User: The target is a DUF1330 domain-containing protein from an unclassified Sphingobium, possibly a single domain of it, and the binder is an 83-residue minibinder.

Target: MTIYIVSAMDKHDERLYAEYEADAHATFAGHDDIEILAISDHVRAIEGEPPGQRMVLIRAADEAAFDRWYHSPAYQAAKAKRLAASHARFTVMLD

Starting binder: MSERRRRRRRNIELVGKLRAGRARGMSAREAVRAVRGELKKDISFAKSALRYVRRLARVDFGNRETLEELADALEEMIEELEQ

Backbone model:
């Protein structure tokens, strides 16, 4: 069953975050069942408050597909850079 | 692995190299020149990679400018290689 992942965060180290992005992008090469749907650094509120400066929307073929990618050694190594370069607001699954 | 899957993987790997170069401080032209040999060996792949970068720029709004610079540099390189 198709699922969606939504993340919100604030970057505080742009260079290290760009390194994370390069590493994270490369991890999709082994996971053709994950797709980036949108990434924005200029989140605008229509109602309420924006949850962060940056939001990411990803689609996965199912929860198992997401789990394989998310817990892969390559993505976990990239994630360390993301956590050092940004303040995570949330990462949630819409299933 | 299907041909479509192999093409996707190859595109992603190339763009990953380009983005890594940009993250280390290379210009778009410098990053693309670093993979010139790979592009020269397969112009059809180079054109596929260019299309992929442009599609990525349409969904990755936060990195649009950087991705468009890479696309422009790729297009310039392809034109050079085809002469």
């Amino acid at each position: 069953m198709t699922i969606y992942i939504v993340s919100a965060m604030d970057k505080h180290d742009e260079r290290l975050y760009a390194e994370y992005e390069a590493d994270a992008h490369a991890t999709f090469a082994g996971h053709d069942d994950i797709e980036i749907l949108a990434i924005s650094d200029h989140v605008r509120a229509i109602e309420g408050e924006p949850p962060g400066q940056r939001m990411v929307l990803i689609r996965a073929a199912d929860e198992a597909a997401f789990d394989r990618w998310y817990h892969s050694p390559a993505y976990q190594a990239a994630k360390a850079k993301r956590l050092a370069a940004s303040h995570a607001r949330f990462t949630v699954m819409l299933d | 692995m299907s041909e479509r899957r192999r093409r996707r993987r190859r595109n992603i790997e190339l763009v990953g190299k380009l983005r890594a170069g940009r993250a280390r401080g290379m210009s778009a032209r410098e990053a693309v020149r670093a993979v010139r040999g790979e592009l020269k060996k397969d112009i059809s792949f180079a054109k596929s990679a260019l299309r992929y970068v442009r599609r990525l720029a349409r969904v990755d709004f936060g990195n649009r400018e950087t991705l468009e610079e890479l696309a422009d540099a790729l297009e310039e390189m392809i034109e050079e290689l085809e002469q």

Where do they meet?

Model: At a target helix and a nearby strand. The binder's first helix lies along target A18 to A29, with binder R5 and R8 reaching target D32 in the following loop. Binder Y52 meets target H25, and binder residues 59 to 62 make backbone hydrogen bonds with target I39 in the strand. All structures and binding effects here are predictions from modelled interfaces, not measurements. Each round mutates the best binder so far, the reference.

User: Does L70I make a stronger or weaker candidate?

Model: Weaker, the predictions suggest. Position 70, in the binder's fourth helix, has no steady target contact with either residue. The salt bridge from binder R19 to target E21 disappears, so the effect may be indirect.

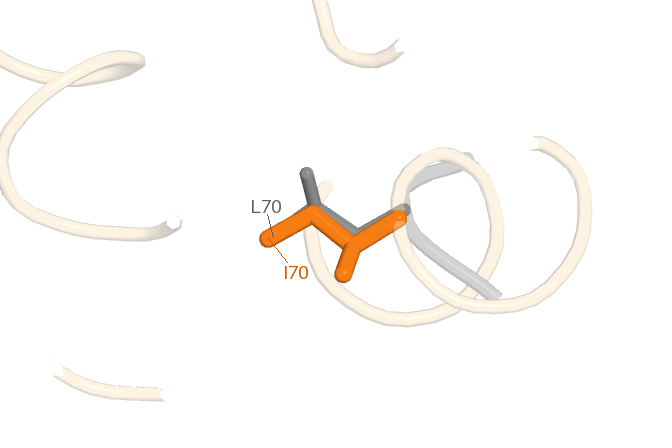
L70I, with no target residue near enough to draw; close-ups show old side chains in gray, new ones in orange and target residues in blue. Dashes in these pictures mark polar contacts in a single prediction; the text goes by what most predictions agree on, which may be fewer bonds.

User: Is I12D worth pursuing?

Model: No, predicted binding is far worse, with no reliable bound structure. Binder I12 rests against target H25, A26, F28 and A29, a largely nonpolar patch where burying a charge is probably costly.

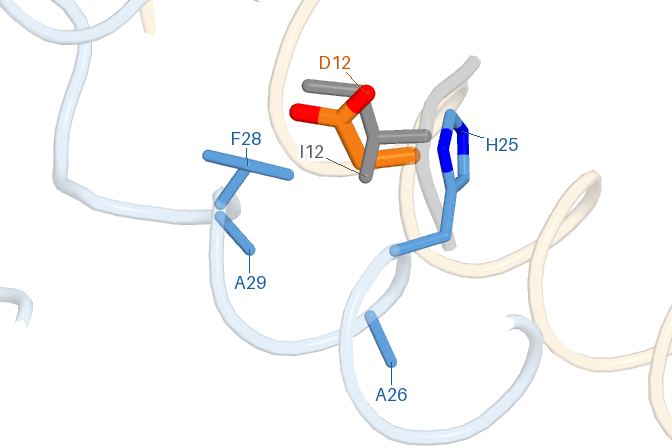
I12D beside target H25, A26, F28 and A29.

User: I'm deciding whether to order I12V. Does it bind better or worse than the reference?

Model: Neither; it is predicted to be about the same. Valine keeps target H25, F28 and A29 but loses A26, and binder R8 loses its hydrogen bond to the target H31 backbone. A smaller hydrophobic residue seems sufficient, though the reference keeps I12.

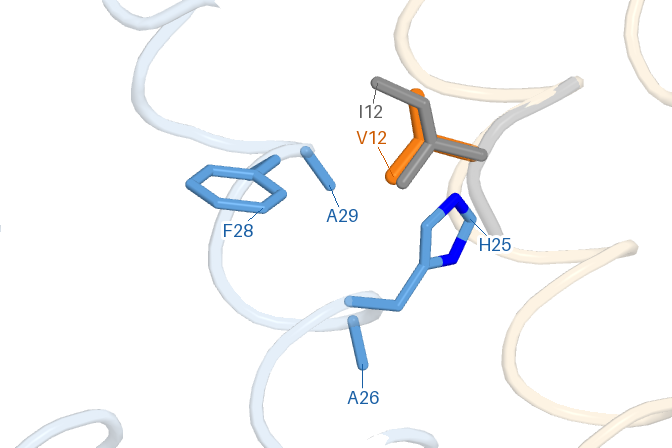
I12V beside target H25, A26, F28 and A29.

User: Would you expect G16S/A20Q/D60N/G62A to loosen the hold?

Model: No, I'd expect a tighter hold, and this becomes the reference. On the first helix, S16 and Q20 replace residues that only graze the target: serine packs against target A26 and hydrogen-bonds to its backbone, while glutamine rests on target A22. In the binder loop, N60 removes a negative charge near target E21. A62 keeps the backbone bond to target I39 and adds packing against I39, S40 and D41. Any of these could contribute.

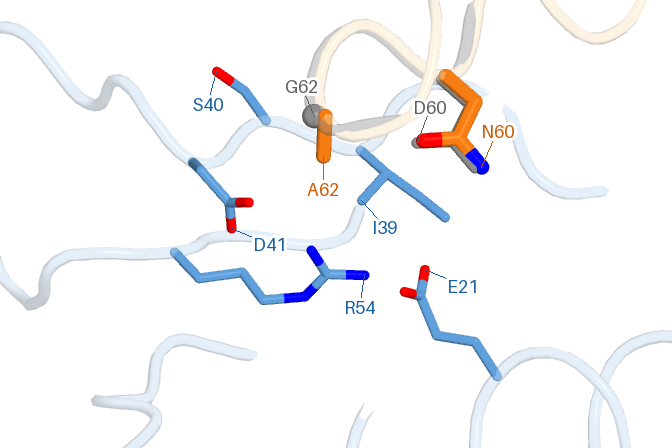
G62A and D60N near target E21, I39, S40, D41 and R54.

User: Is E13D/S16L/A23R a stronger or weaker candidate?

Model: Much weaker, it seems; no dependable complex is predicted. In the reference, binder E13 brushes target A29, S16 bonds to the target A26 backbone, and A23 sits against target A18 and E19. Leucine and arginine may crowd the helices, but this round cannot separate the mutations.

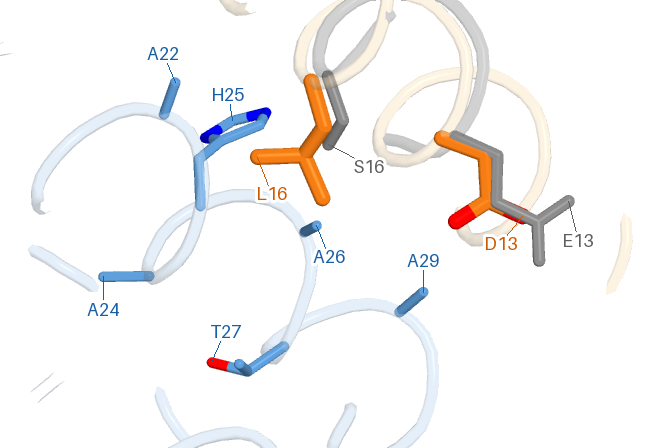
S16L and E13D overlaid on the reference pose, near target A22, H25, A26 and A29.

User: Is N63E worth pursuing?

Model: Not for binding, which is predicted to be about unchanged. This binder loop residue trades a hydrogen bond to target E21 for a like charge beside it, while binder V59 gains packing on target L37. The hydrogen bond appears dispensable. N63 stays.

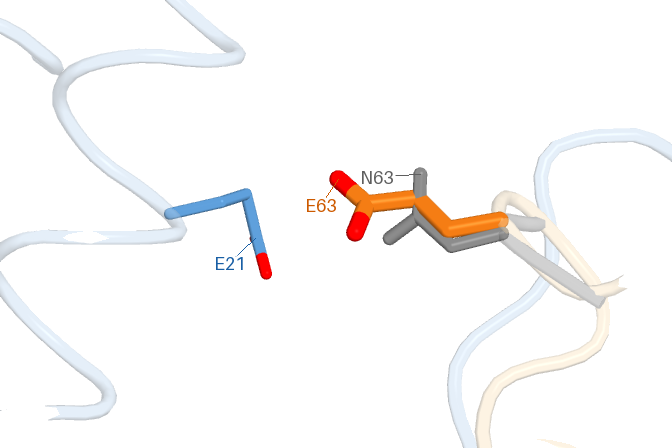
N63E beside target E21.

User: If I order V15S/Q20Y/N63K, should I expect better or worse binding?

Model: Far worse; the prediction finds no convincing binding arrangement. Serine removes binder V15's nonpolar surface from target H25, tyrosine adds bulk over target A22, and lysine replaces the asparagine bonded to target E21. Lost packing or crowding is plausible, but neither is isolated.

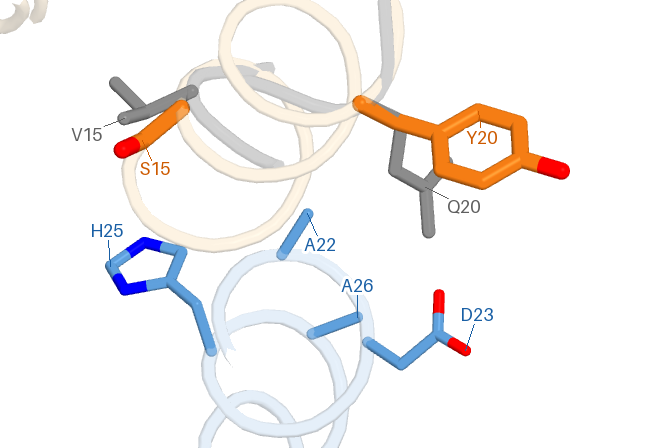
Q20Y and V15S overlaid on the reference pose, near target A22, D23, H25 and A26.

User: Would A23G loosen the hold?

Model: Yes, greatly in the prediction, which no longer places the binder reliably. Binder A23's methyl group fits against target A18 and E19. Glycine removes that packing and may also make the helix less stable.

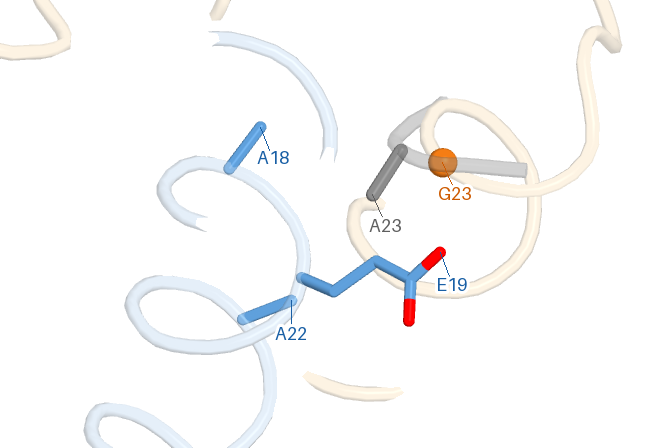
A23G overlaid on the reference pose, near target A18, E19 and A22.

User: Stronger or weaker with E13F?

Model: Far weaker, as modelled, without a trustworthy complex. Binder E13 only skims target A29, so lost contacts hardly explain it. The ring may be awkward at the edge of the interface.

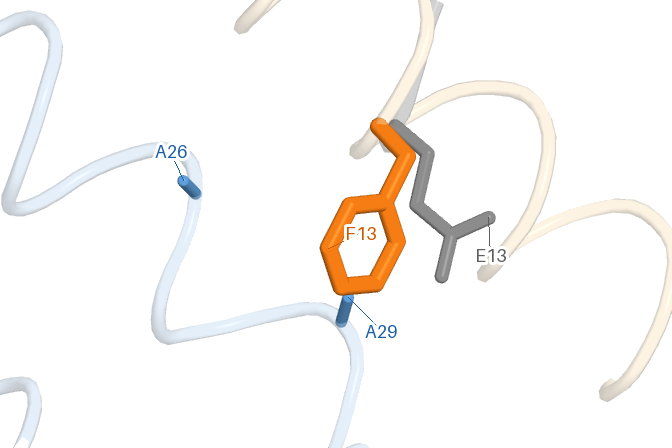
E13F overlaid on the reference pose, near target A26 and A29.

User: Is Q20R/Y52W/A62L worth pursuing?

Model: No, predicted binding falls sharply and the binder's placement becomes uncertain. Each mutation enlarges a contacting residue: Q20 on target A22, Y52 on target H25, and A62 on target I39, S40 and D41. Tryptophan also removes the hydroxyl available to bond with H25. The responsibility cannot be assigned.

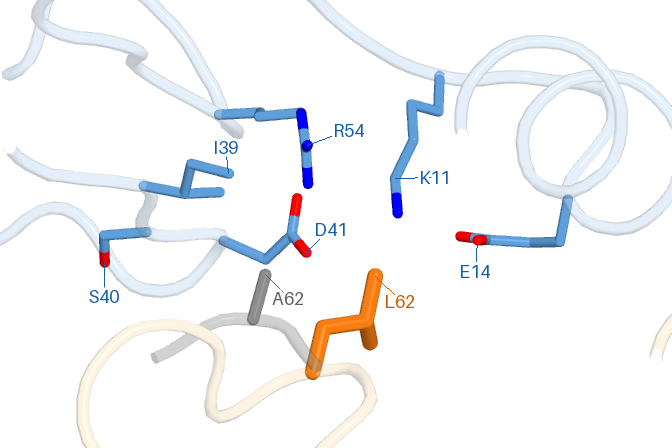
A62L with target residues including I39, S40, D41 and R54.

User: Would an R19M order get me a better or worse binder?

Model: Better, by prediction, and it becomes the reference. Arginine packs on target A22 and H25 and hydrogen-bonds to H25. Methionine gives up that bond but extends the packing to target E21, suggesting that a flexible nonpolar chain suits this spot. Binder S16 also shifts its hydrogen bond from the backbone of target A26 to that of A22.

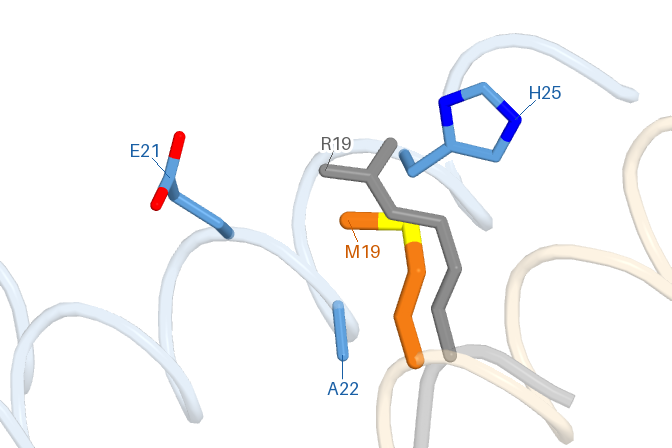
R19M beside target E21, A22 and H25.

User: Do you expect R5A/R8K/S16M/N60S to loosen the hold?

Model: Yes, severely; no credible complex is predicted. Alanine cannot keep binder R5's salt bridge to target D32, and lysine may not reproduce R8's bonds to the target F28 and H31 backbones. Methionine removes S16's hydroxyl, and serine shortens N60 against target I39. These losses may add up.

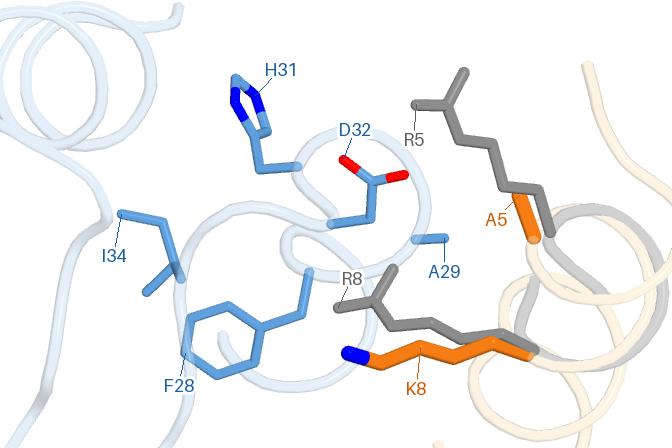
R8K and R5A overlaid on the reference pose, near target F28, A29, H31, D32 and I34.

User: Is E13D alone stronger or weaker?

Model: Much weaker, it seems, again with no reliable predicted complex. The faint contact with target A29 doesn't explain this, though aspartate's poor fit in helices might. E13D could therefore account for the earlier E13D/S16L/A23R result without its partners.

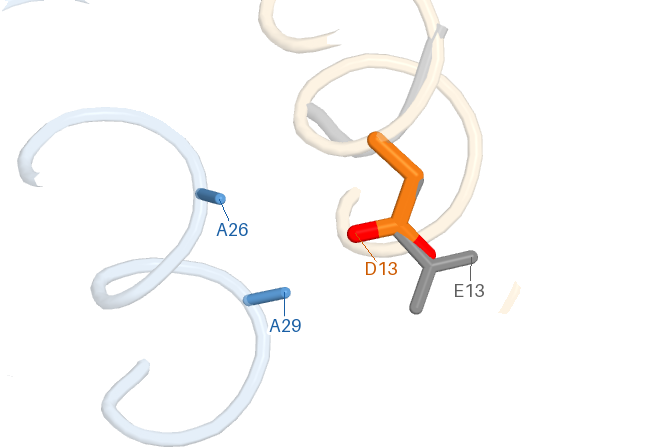
E13D overlaid on the reference pose, near target A26 and A29.

User: Is Q20L worth pursuing?

Model: Yes, it is predicted to bind better and becomes the reference. Leucine gives up glutamine's hydrogen bond to target D23 but packs on target E19 as well as A22. Binder R24 also gains a salt bridge to target E19, despite approaching the positive target K81. Nonpolar packing seems to outweigh the lost bond, perhaps helped by R24.

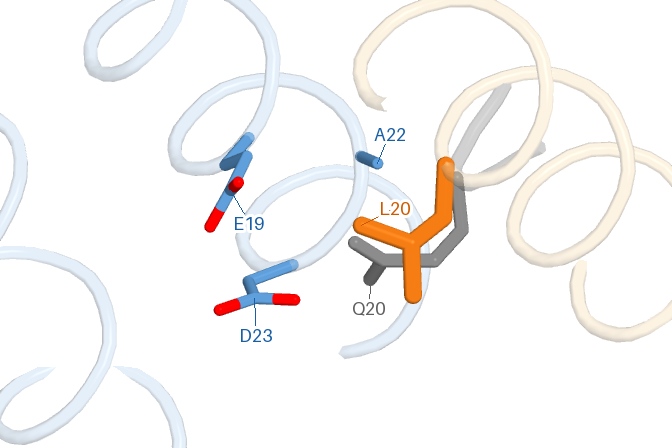
Q20L beside target E19, A22 and D23.

User: I'm considering ordering F45G/L56Y/M77K. Better or worse?

Model: Better; predicted binding improves, and all three carry forward. Binder positions 45 and 77 have no steady target contact before or after. On the third helix, Y56 keeps leucine's contact with target H25 and also reaches target I36, a plausible but unisolated source of the gain. Binder S16 now hydrogen-bonds to target H25 and the A26 backbone instead of A22, and binder A23's backbone bonds to target R15.

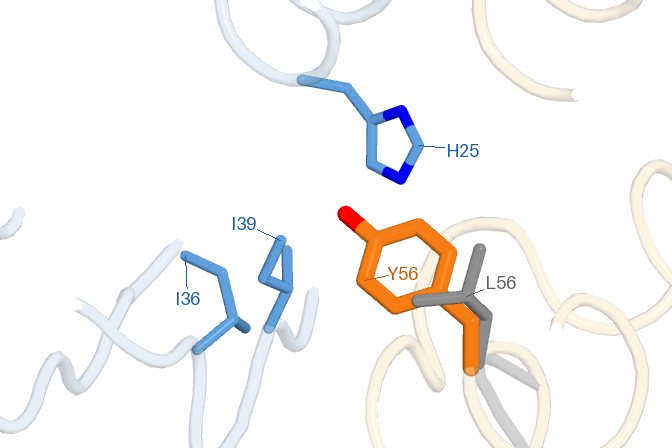
L56Y beside target H25, I36 and I39.

User: Would you expect A23Q to loosen the hold?

Model: Yes, I'd expect it to loosen considerably. Glutamine still touches target A18 and E19, but the backbone bonds from binder positions 23 and 24 to target R15 disappear. Binder M19 loses target E21, and binder L20 loses target E19. The longer side chain probably props this end of the helix away, despite contacts gained at the other end.

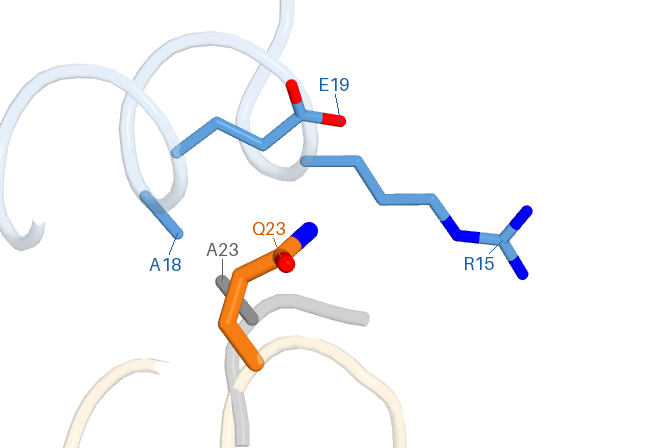
A23Q beside target R15, A18 and E19.

User: Does E13L/R22M/L50A make a stronger or weaker candidate?

Model: Neither; it seems equivalent in the predictions, so the reference stands. L13 packs on target A29, while binder positions 22 and 50 still lack steady contacts. Binder N60 gains a hydrogen bond to target E21, and binder F61 loses target S40. Position 13 thus accepts leucine in this combination, so glutamate's charge seems unnecessary.

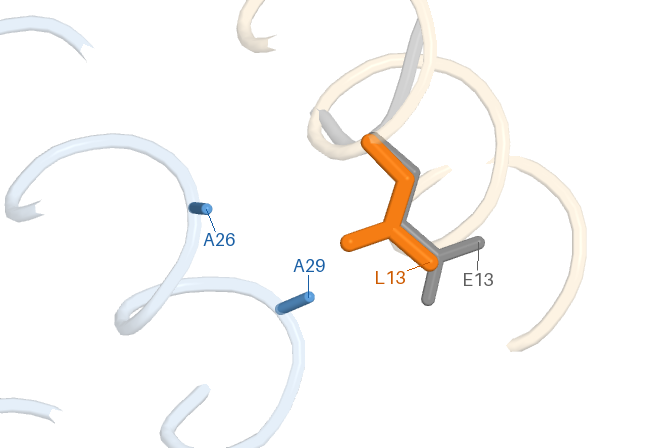
E13L beside target A26 and A29.

User: Is R5L/M19R/Y56V/F61Y worth pursuing?

Model: No, predicted binding is far worse, with no well-defined complex. It removes binder R5's salt bridge to target D32, reverses the favorable R19M, and shrinks the residue spanning target H25 and I36. It also adds a hydroxyl to binder F61, which lies on target A38, I39 and S40. Their separate costs are unknown.

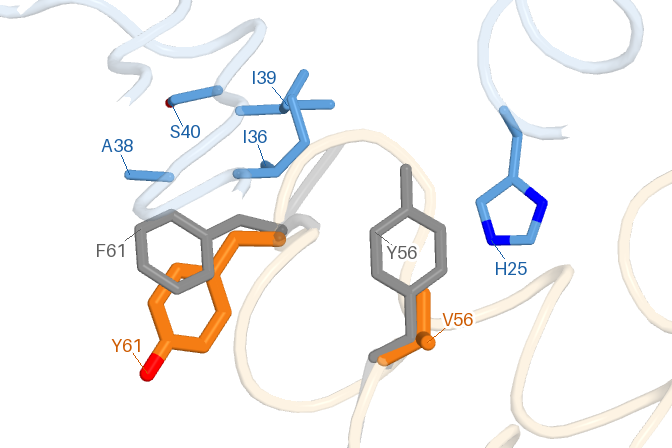
F61Y and Y56V overlaid on the reference pose, near target H25, I36, A38, I39 and S40.

User: Should I order S16H/L20M/A23E/R24T? Is it better or worse?

Model: Much worse; predicted binding drops steeply. H16 packs on target A22 and A26 but lacks serine's hydrogen bonds. M20 keeps only target A22, E23 just grazes target R15 and A18, and T24 loses arginine's bonds to target R15 and E19. Binder M19 also loses its packing, suggesting that this stretch of helix no longer seats closely.

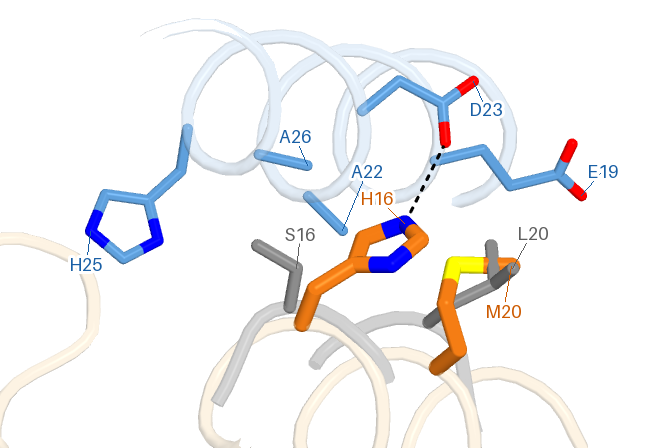
S16H and L20M near target E19, A22, D23, H25 and A26.

User: Which design comes out best, and what does this target want?

Model: The reference established by F45G/L56Y/M77K, predicted to bind far better than the start. Altogether it carries G16S/R19M/A20L/F45G/L56Y/D60N/G62A/M77K.

Best binder: MSERRRRRRRNIELVSKLMLGRARGMSAREAVRAVRGELKKDISGAKSALRYVRRYARVNFANRETLEELADALEEKIEELEQ

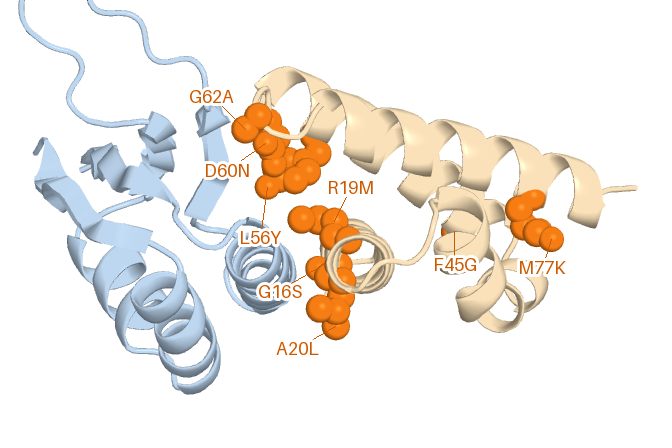
The final complex, with the target pale blue, the binder pale orange and side chains changed from the start as orange spheres.

The predictions favor a close, largely nonpolar fit along the target helix. That means isoleucine or valine at binder position 12, methionine at 19, leucine at 20, and alanine at 23, where both glycine and glutamine fare badly.

Other features of the best model are supported only by grouped mutations or were never varied alone. Binder V15, S16, Y52 and Y56 surround target H25, with S16 and Y52 supplying hydrogen bonds. Binder R5 and R8 engage the target D32 loop, and R24 pairs with target E19. Binder V59, F61 and A62 bond to target I39 through their backbones, with F61's ring and A62's methyl packing along the strand.

The predictions disfavor aspartate at binder 12, aspartate or phenylalanine at 13, and isoleucine at 70, even though that position lies off the interface. Above all, they favor keeping the first helix snug against the target, with nothing larger than alanine at position 23.